# Editing a nanobody against Coq4

How does a binder hold a surface that mixes negative charge, nonpolar side chains and exposed loop backbone? This site on Coq4, a coenzyme Q (ubiquinone) biosynthesis protein from Cyanobacteriota, places several glutamates beside leucines, prolines, a tryptophan and a histidine. Covering it displaces water, and buried polar groups need new partners.

Target sequence: MPFWLKIILKLAQTVNPQIYPEQEFTITPEELEELRQLPNGTLGREVAYFLDQNGFNPINSGDLIQRTHDIWHVITGFTSSPRDEFLLQIFTRAQVFRPTSAIVVLVGWLSGMCNFQEIRKVLKMSRQSQSLIDWDIQSDWHTPLVEVRKRLNIIPLNNEQSSVTETQK

Starting nanobody (VHH): EVQLVESGGGLVQPGGSLTLSCAASGFNLSNYNRAWYRQAPGKKRELVAFISKDGVTVYMDSVKGRFTISRDNAKNSVYLQMNSLRAEDTAVYYCAALDGRISNKSWGQGTLVTVSS

Predicted structure:
Amino acid sequence: MPFWLKIILKLAQTVNPQIYPEQEFTITPEELEELRQLPNGTLGREVAYFLDQNGFNPINSGDLIQRTHDIWHVITGFTSSPRDEFLLQIFTRAQVFRPTSAIVVLVGWLSGMCNFQEIRKVLKMSRQSQSLIDWDIQSDWHTPLVEVRKRLNIIPLNNEQSSVTETQK
Amino acid sequence: EVQLVESGGGLVQPGGSLTLSCAASGFNLSNYNRAWYRQAPGKKRELVAFISKDGVTVYMDSVKGRFTISRDNAKNSVYLQMNSLRAEDTAVYYCAALDGRISNKSWGQGTLVTVSS
Repeated sequence: MPFWLKIILKLAQTVNPQIYPEQEFTITPEELEELRQLPNGTLGREVAYFLDQNGFNPINSGDLIQRTHDIWHVITGFTSSPRDEFLLQIFTRAQVFRPTSAIVVLVGWLSGMCNFQEIRKVLKMSRQSQSLIDWDIQSDWHTPLVEVRKRLNIIPLNNEQSSVTETQK
Repeated sequence: EVQLVESGGGLVQPGGSLTLSCAASGFNLSNYNRAWYRQAPGKKRELVAFISKDGVTVYMDSVKGRFTISRDNAKNSVYLQMNSLRAEDTAVYYCAALDGRISNKSWGQGTLVTVSS
């Protein structure tokens, strides 16, 4: 982690400690099983589906952004593909500065994964959305994903997919 | 502490209707999310209907359009209106109060619904 970034993050925590709390976002194995059983189209079911389809376990360590990363995939509609991971890092950088986002953005750009038009769309999407850092994910497990997106003003980049996502599961 | 008591179960013919009620005592649950679950013999308990403290409702697919969850905070109660009942709806129905985490639930004792000719 760059020295100057550590200073910036510490200052941000001093000014607004609720942004970087010791808040313990976790998903236990028992809770994950309950999410799997939620009705189709709920946030919780979509998160469980995303984890299972990718062979991921919940991230229950690290800072809040690391622990919620996979839920950010679900709410934004970015898949786990390298291209979509790059786009999610751009989304994240527009909301919160992170040094690892800069490295992923550079690698994705040099690899030709994303064009300028896509980057612009992701920046607009992130600018228009509510803060995901302040989002109480656990209160929304039972909420339909489309309603959570509406409340957070998140419009996935593929408008066809946002309509089809309601029916794909 | 908090006590949840389900009522309204019984024997009903296919296509019939029942209203389940769940009265809570010992604690005011108006700021809690509420739900109905059911458990058929040999199966896991599954979510049937959910209503948030703000009135947002969610239903499992097999009951959408047939079941309606509602709440009355003044009576500290939650209800499940079940219409067009089918044999597959036969189960013990449990009401629940939920506090934030999905694993953090308070349960009633359940009420049996049997749908049979």

All structures and outcomes here are computed from models of the interface, not measured. Numbering runs sequentially along each chain, without an antibody scheme. Each trial edits the parent sequence, meaning the best nanobody so far, and CDR1 to CDR3 are its variable loops.

## Trial 1: Asn33 to His

The binder's Asn33, in CDR1, has no consistent contact with the target. What happens when histidine replaces it?

Predicted affinity decreases, and the edit is dropped. The variant cannot be placed reliably on Coq4, so contacts do not explain the loss.

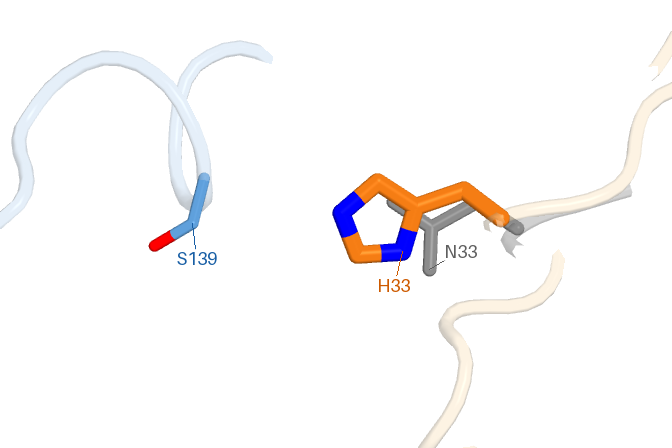
Asn33 to His is shown near target Ser139, with the old side chain gray, the new one orange and the target blue. Each close-up shows one of several predicted models, with close polar atoms joined by dashes; the description keeps to bonds found in a majority of the models.

## Trial 2: Tyr59 to Thr and Ile102 to Glu

Tyr59 in CDR2 grazes target Pro39, while Ile102 in CDR3 rests against target Glu31, Glu34, Leu38, Trp141 and His142. How do threonine and glutamate fare?

The pair scores far below the parent sequence and yields no dependable binding geometry. Burying a negative charge beside target glutamates is a likely cause, although neither edit is tested alone.

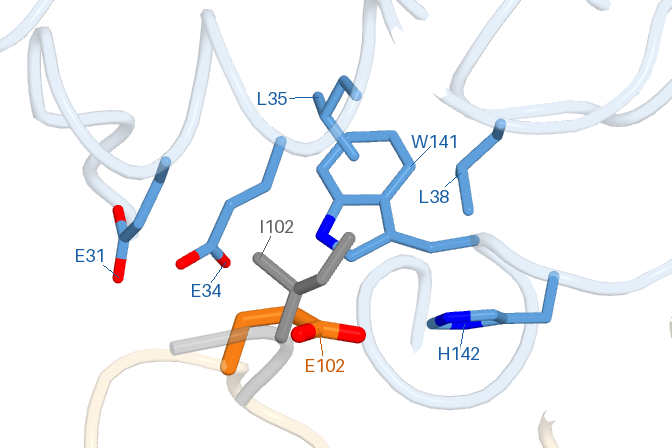
Ile102 to Glu appears among target Glu31, Glu34, Leu38, Trp141 and His142.

## Trial 3: Arg101 to Tyr

Arg101 in CDR3 hydrogen-bonds to target Thr26 and forms a salt bridge with target Glu31. What does tyrosine do here?

Predicted binding is reduced, and the arrangement of the complex becomes uncertain. Tyrosine can donate a hydrogen bond, but probably cannot make up for arginine's positive charge beside the glutamate.

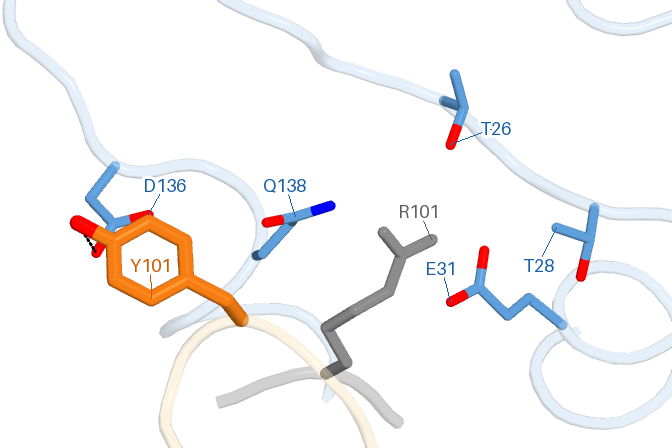
Arg101 to Tyr is drawn with target Thr26, Glu31 and Gln138.

## Trial 4: Val58 to Thr

Val58 in CDR2 lies against target Pro39 and Pro144. What follows from exchanging one of its methyl groups for threonine's hydroxyl?

Predicted affinity increases greatly, and this variant becomes the parent sequence. Thr58 keeps the Pro39 contact and hydrogen-bonds to the backbone of target His142. Elsewhere, binder Leu47 meets that histidine, and binder Arg101 settles against target Gln138, bonding to it through its own backbone. Threonine probably suits the position because it satisfies a polar group while keeping valine's branched shape.

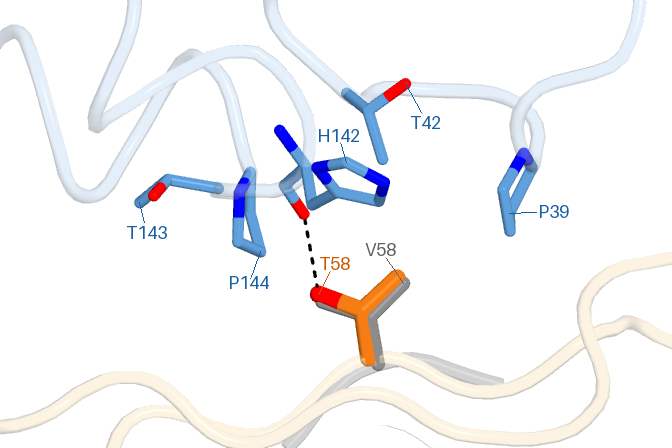
Val58 to Thr is shown with target Pro39, His142 and Pro144.

## Trial 5: Asn33 to His

With Thr58 in place, the binder's Asn33 hydrogen-bonds to the backbone of target Ser139. How does histidine fare in this setting?

The variant is expected to be a much weaker binder and is set aside. His33 only brushes Ser139, binder Leu47 loses target His142, and binder Arg101 loses target Gln138. In this sequence, the ring may shift how the nanobody sits.

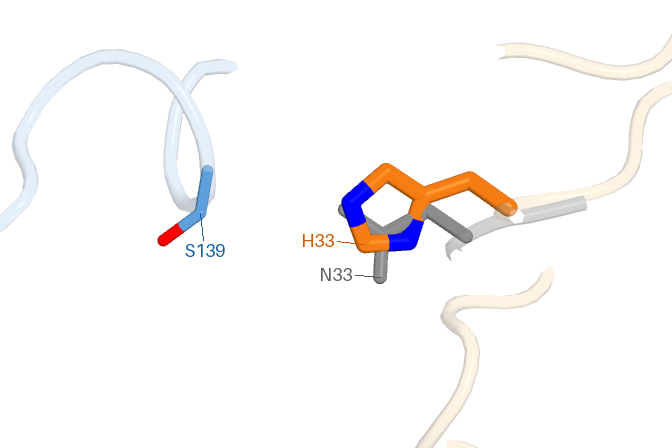
Asn33 to His appears beside target Ser139.

## Trial 6: Phe50 to Leu and Ser103 to Arg

Phe50 in CDR2 leans on target His142, and Ser103 in CDR3 sits against target Glu31, hydrogen-bonding to it. What do leucine and arginine bring?

Predicted affinity decreases sharply, with no trustworthy placement of the binder. Arginine complements glutamate's charge but may be too large for serine's space, while leucine gives up an aromatic face. Either edit could be responsible.

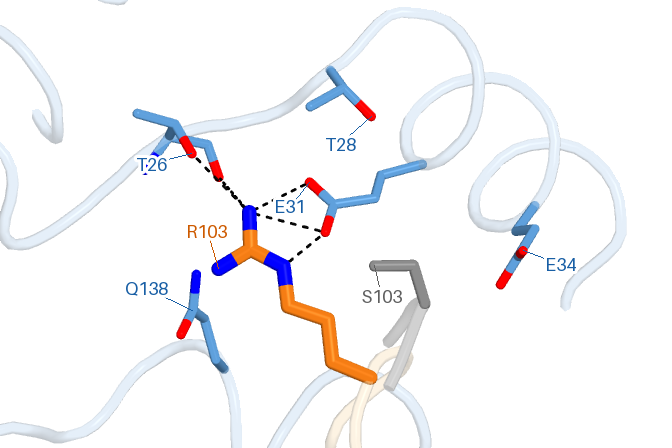
Ser103 to Arg is drawn with target Thr28, Glu31 and Glu34.

## Trial 7: Leu98 to Tyr

Leu98 in CDR3 makes only glancing contact with target His142. What is the effect of the longer tyrosine?

It scores below the parent sequence, so leucine stays. Tyr98 does press against His142 and hydrogen-bond to it, and binder Arg101 gains a bond to the backbone of target Thr26. However, the binder loses the Asn33 bond to target Ser139, the Leu47 contact with target His142 and the Arg101 backbone bond to target Gln138. These losses seem to outweigh the gains.

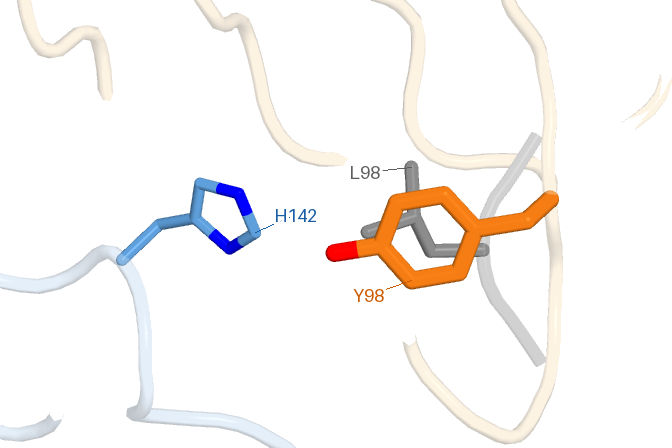
Leu98 to Tyr is shown beside target His142.

## Trial 8: Thr58 to Asn

The binder's Thr58 touches target Pro39 and bonds to the backbone of target His142. How does asparagine, another polar residue, compare?

Predicted binding is greatly reduced, and no clear docking emerges. Polarity alone appears insufficient: asparagine lacks the branching next to the backbone that valine and threonine share, and holds its donor farther out.

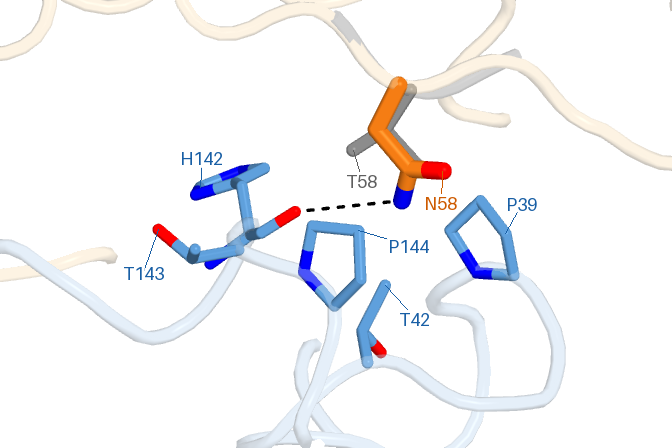
Thr58 to Asn appears with target Pro39, His142 and Pro144.

## Trial 9: Leu98 to Ile

The binder's Leu98 skims target His142. What changes with its isomer, isoleucine?

Predicted binding is essentially unchanged, and the parent sequence stays. Ile98 touches the histidine just as lightly, while binder Asn33 loses its bond to target Ser139 and binder Arg101 loses target Gln138. Similar losses accompany tyrosine in trial 7, so they cannot fully explain that result.

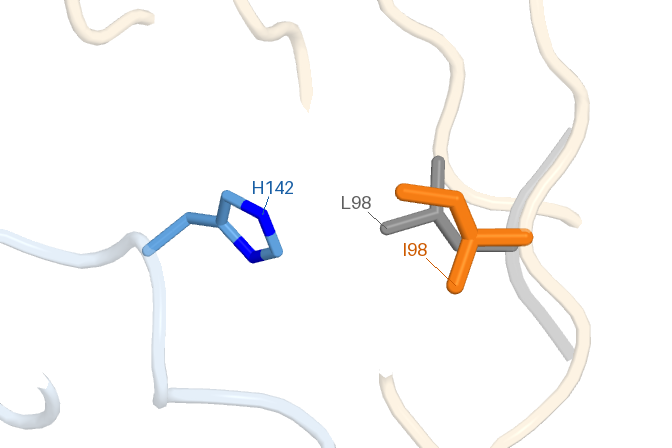
Leu98 to Ile is drawn beside target His142.

## Trial 10: Leu98 to Ile and Gly100 to Leu

In CDR3, Leu98 and Gly100 lightly touch target His142 and Gln138, respectively. What happens with isoleucine at the first and leucine at the second?

The variant scores far below the parent sequence and has no reliable orientation. Because Ile98 alone is neutral, suspicion falls on Leu100. The loop may need glycine's small size or backbone freedom.

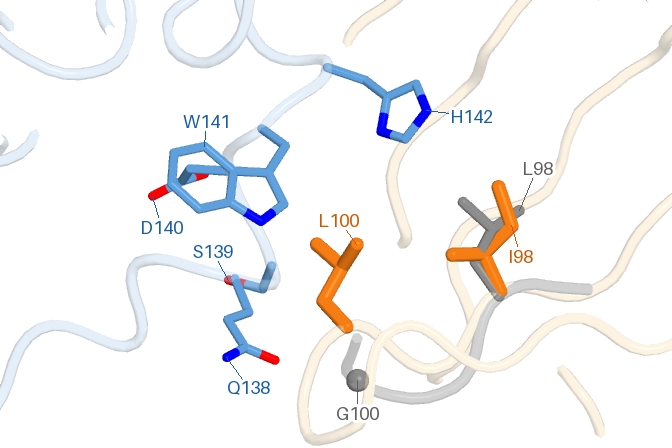
Gly100 to Leu and Leu98 to Ile are overlaid on the parent's pose, with target Gln138, Trp141 and His142.

## Trial 11: Gly100 to Gln and Lys105 to Asn

The binder's Gly100 just reaches target Gln138, and Lys105, also in CDR3, forms a salt bridge with target Glu34. How do the amides glutamine and asparagine perform?

Predicted affinity decreases steeply, leaving the complex poorly defined. Asparagine cannot form the salt bridge, and glutamine may crowd or strain the loop, but their effects cannot be separated.

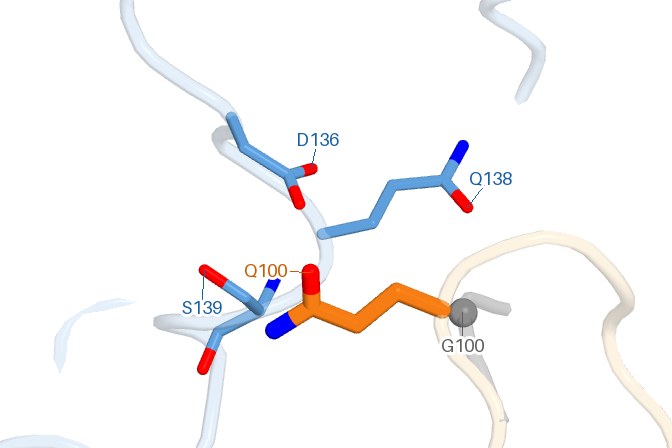
Gly100 to Gln is overlaid on the parent's pose, near target Asp136, Gln138 and Ser139.

## Trial 12: Asn33 to His and Asp99 to Lys

The binder's Asn33 bonds to the backbone of target Ser139, while Asp99 in CDR3 has no lasting target contact. What do histidine and lysine do together?

Predicted binding is improved, and both edits enter the parent sequence. His33 bonds to the backbone and side chain of Ser139, while Lys99 finds no steady partner. Binder Arg101 gains a bond to the backbone of target Thr26 but loses target Gln138, and binder Leu47 loses target His142.

Since His33 alone does badly, the gain appears to depend on Lys99. Reversing that charge may favor approach to an acidic surface or alter the loop's shape.

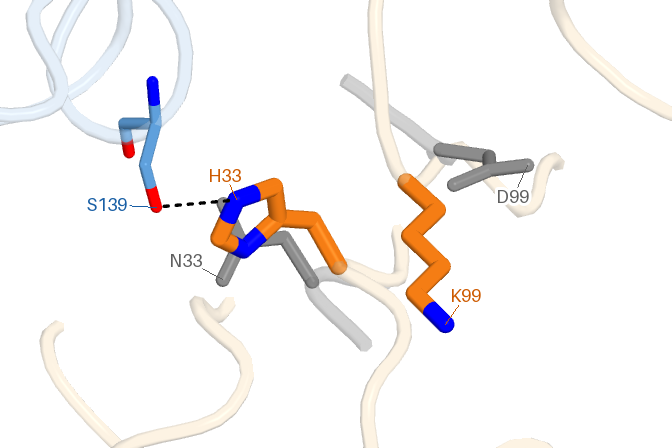
Asn33 to His and Asp99 to Lys are shown with target Ser139.

## Trial 13: Gly100 to Glu and Arg101 to Tyr

The binder's Gly100 grazes target Gln138, while its Arg101 bonds to target Thr26 and pairs with target Glu31. What comes of glutamate and tyrosine here?

This is expected to be a far weaker binder, and its position on Coq4 is unresolved. Tyrosine is already unfavorable in trial 3, and glutamate plausibly adds crowding and repulsion from the acidic site.

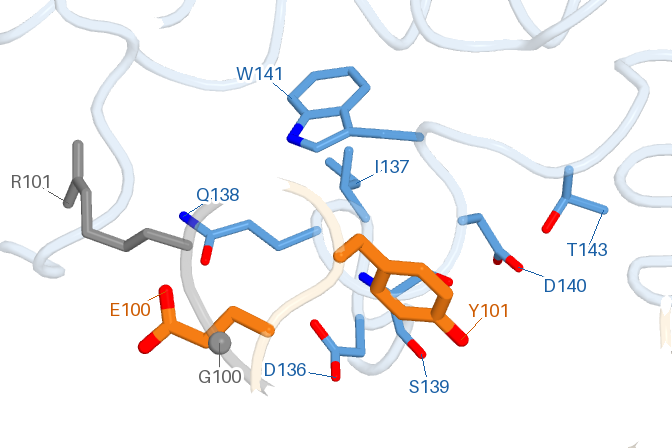
Gly100 to Glu and Arg101 to Tyr are overlaid on the parent's pose, near target Asp136, Gln138 and Asp140.

## Trial 14: Phe50 to Thr

The ring of binder Phe50 rests on target His142. How does the smaller threonine compare?

It scores far below the parent sequence. Thr50 still contacts His142, while binder Arg101 trades its bond to the backbone of target Thr26 for one from its own backbone to target Gln138. A broad aromatic ring probably covers the histidine better, which would also fit the leucine result in trial 6.

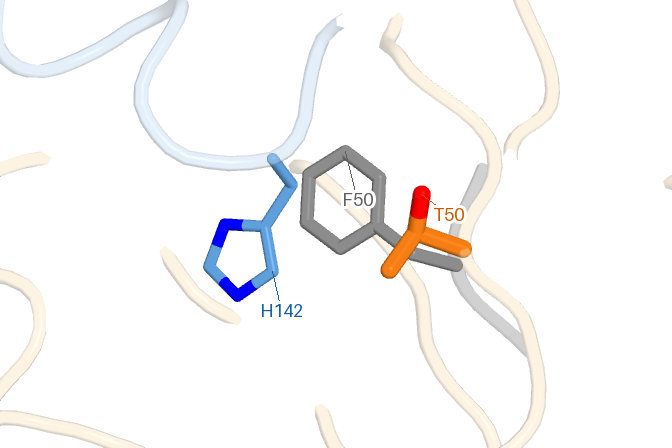
Phe50 to Thr appears beside target His142.

## Trial 15: Lys53 to Arg and Arg101 to Met

Lys53 in CDR2 brushes target Ser139, and binder Arg101 holds target Thr26 and Glu31. What follows when they become arginine and methionine?

Predicted binding is strongly reduced, without a convincing model of the complex. Methionine is the likelier cause, since it offers length without charge or side-chain donors, though the other edit may contribute.

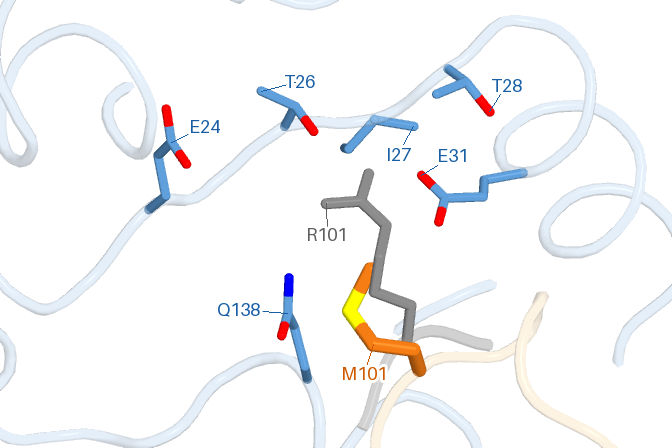
Arg101 to Met is drawn with target Thr26, Glu31 and Gln138.

## Trial 16: His33 to Asn and Asn104 to Asp

The binder's His33 bonds to the backbone and side chain of target Ser139, while Asn104 in CDR3 has no regular target partner. How does restoring asparagine and adding aspartate turn out?

Predicted binding is about unchanged, and neither edit is kept. Asn33 retains only the backbone bond, but binder Leu47 regains target His142 and binder Arg101 regains target Gln138. Histidine thus seems dispensable when Lys99 is present, although Asp104 clouds the comparison.

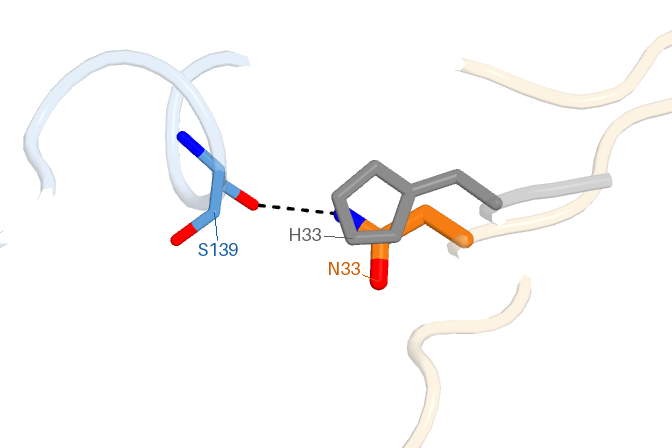
His33 to Asn is shown beside target Ser139.

## Trial 17: Thr57 to Leu

Thr57 in CDR2 neighbors the binder's Thr58 but makes no persistent target contact. What does leucine change?

The variant scores about level with the parent sequence, which is retained. Leu57 does not engage the target either, which probably explains the indifference.

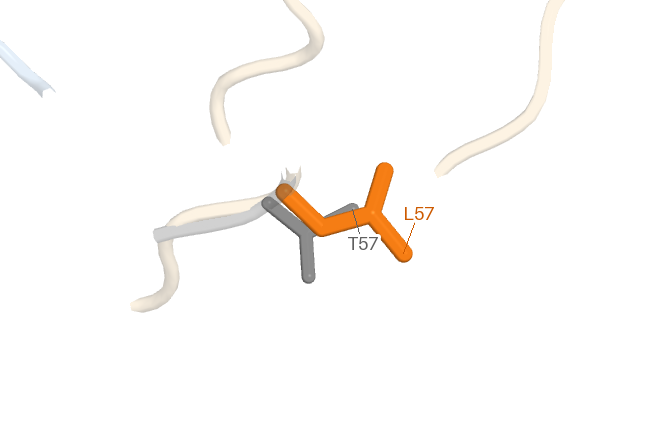
Thr57 to Leu is shown with no target residue close enough to draw.

## Trial 18: Arg101 to Thr and Ile102 to Val

The binder's Arg101 engages target Thr26 and Glu31, and its Ile102 nestles against target Glu31, Glu34, Trp141 and His142. How do the shorter threonine and valine do?

Predicted affinity decreases greatly, and no secure fit is found. Threonine lacks arginine's charge and reach, and valine probably fills less space, but the loss cannot be assigned to either alone.

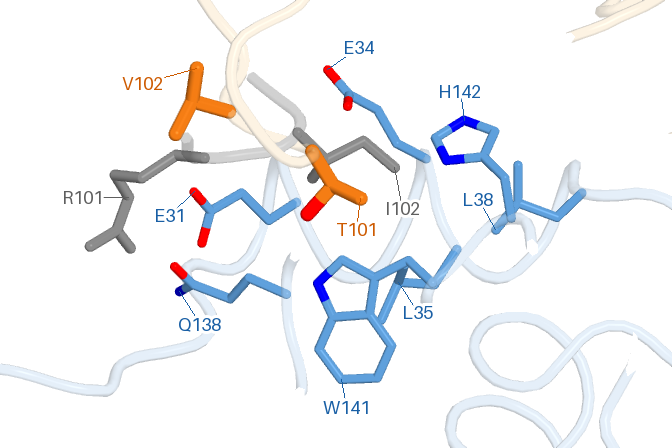
Arg101 to Thr and Ile102 to Val appear with target Glu31, Glu34, Trp141 and His142.

## Asn33 to His, Val58 to Thr and Asp99 to Lys together

The best design comes from trial 12 and carries these edits. It scores far above the starting nanobody, with moderate confidence in its predicted interface.

Final sequence: EVQLVESGGGLVQPGGSLTLSCAASGFNLSNYHRAWYRQAPGKKRELVAFISKDGVTTYMDSVKGRFTISRDNAKNSVYLQMNSLRAEDTAVYYCAALKGRISNKSWGQGTLVTVSS

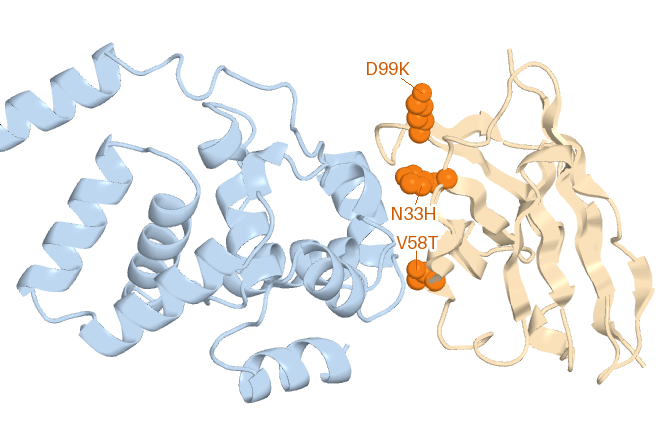
The whole final complex shows the target in pale blue and the binder in pale orange, with side chains that differ from the start as orange spheres.

Against the target's acidic helix, the predictions favor positive CDR3 side chains: Arg101 for target Glu31 and nearby Thr26, and Lys105 for target Glu34. Between them, hydrophobic Ile102 reaches target Trp141 and His142, and small, polar Ser103 bonds to target Glu31. Of these binder positions, only 101 is edited alone.

Along the target's loops, they favor an aromatic ring at binder position 50, against target His142, and threonine at 58, which combines contact with target Pro39 and a bond to the His142 backbone. Framework Leu47 and Asp61 meet target Pro39 and Asn40, respectively. Binder position 33 bonds to target Ser139 as either asparagine or histidine, though histidine scores well only alongside Lys99.

The predictions argue against removing the binder's Arg101 or shrinking Phe50 and, from paired edits, against enlarging Gly100 or placing an acid at 102. They also discourage asparagine at 58 and tyrosine at 98, where the ability to hydrogen-bond appears to help only if the side chain also fits.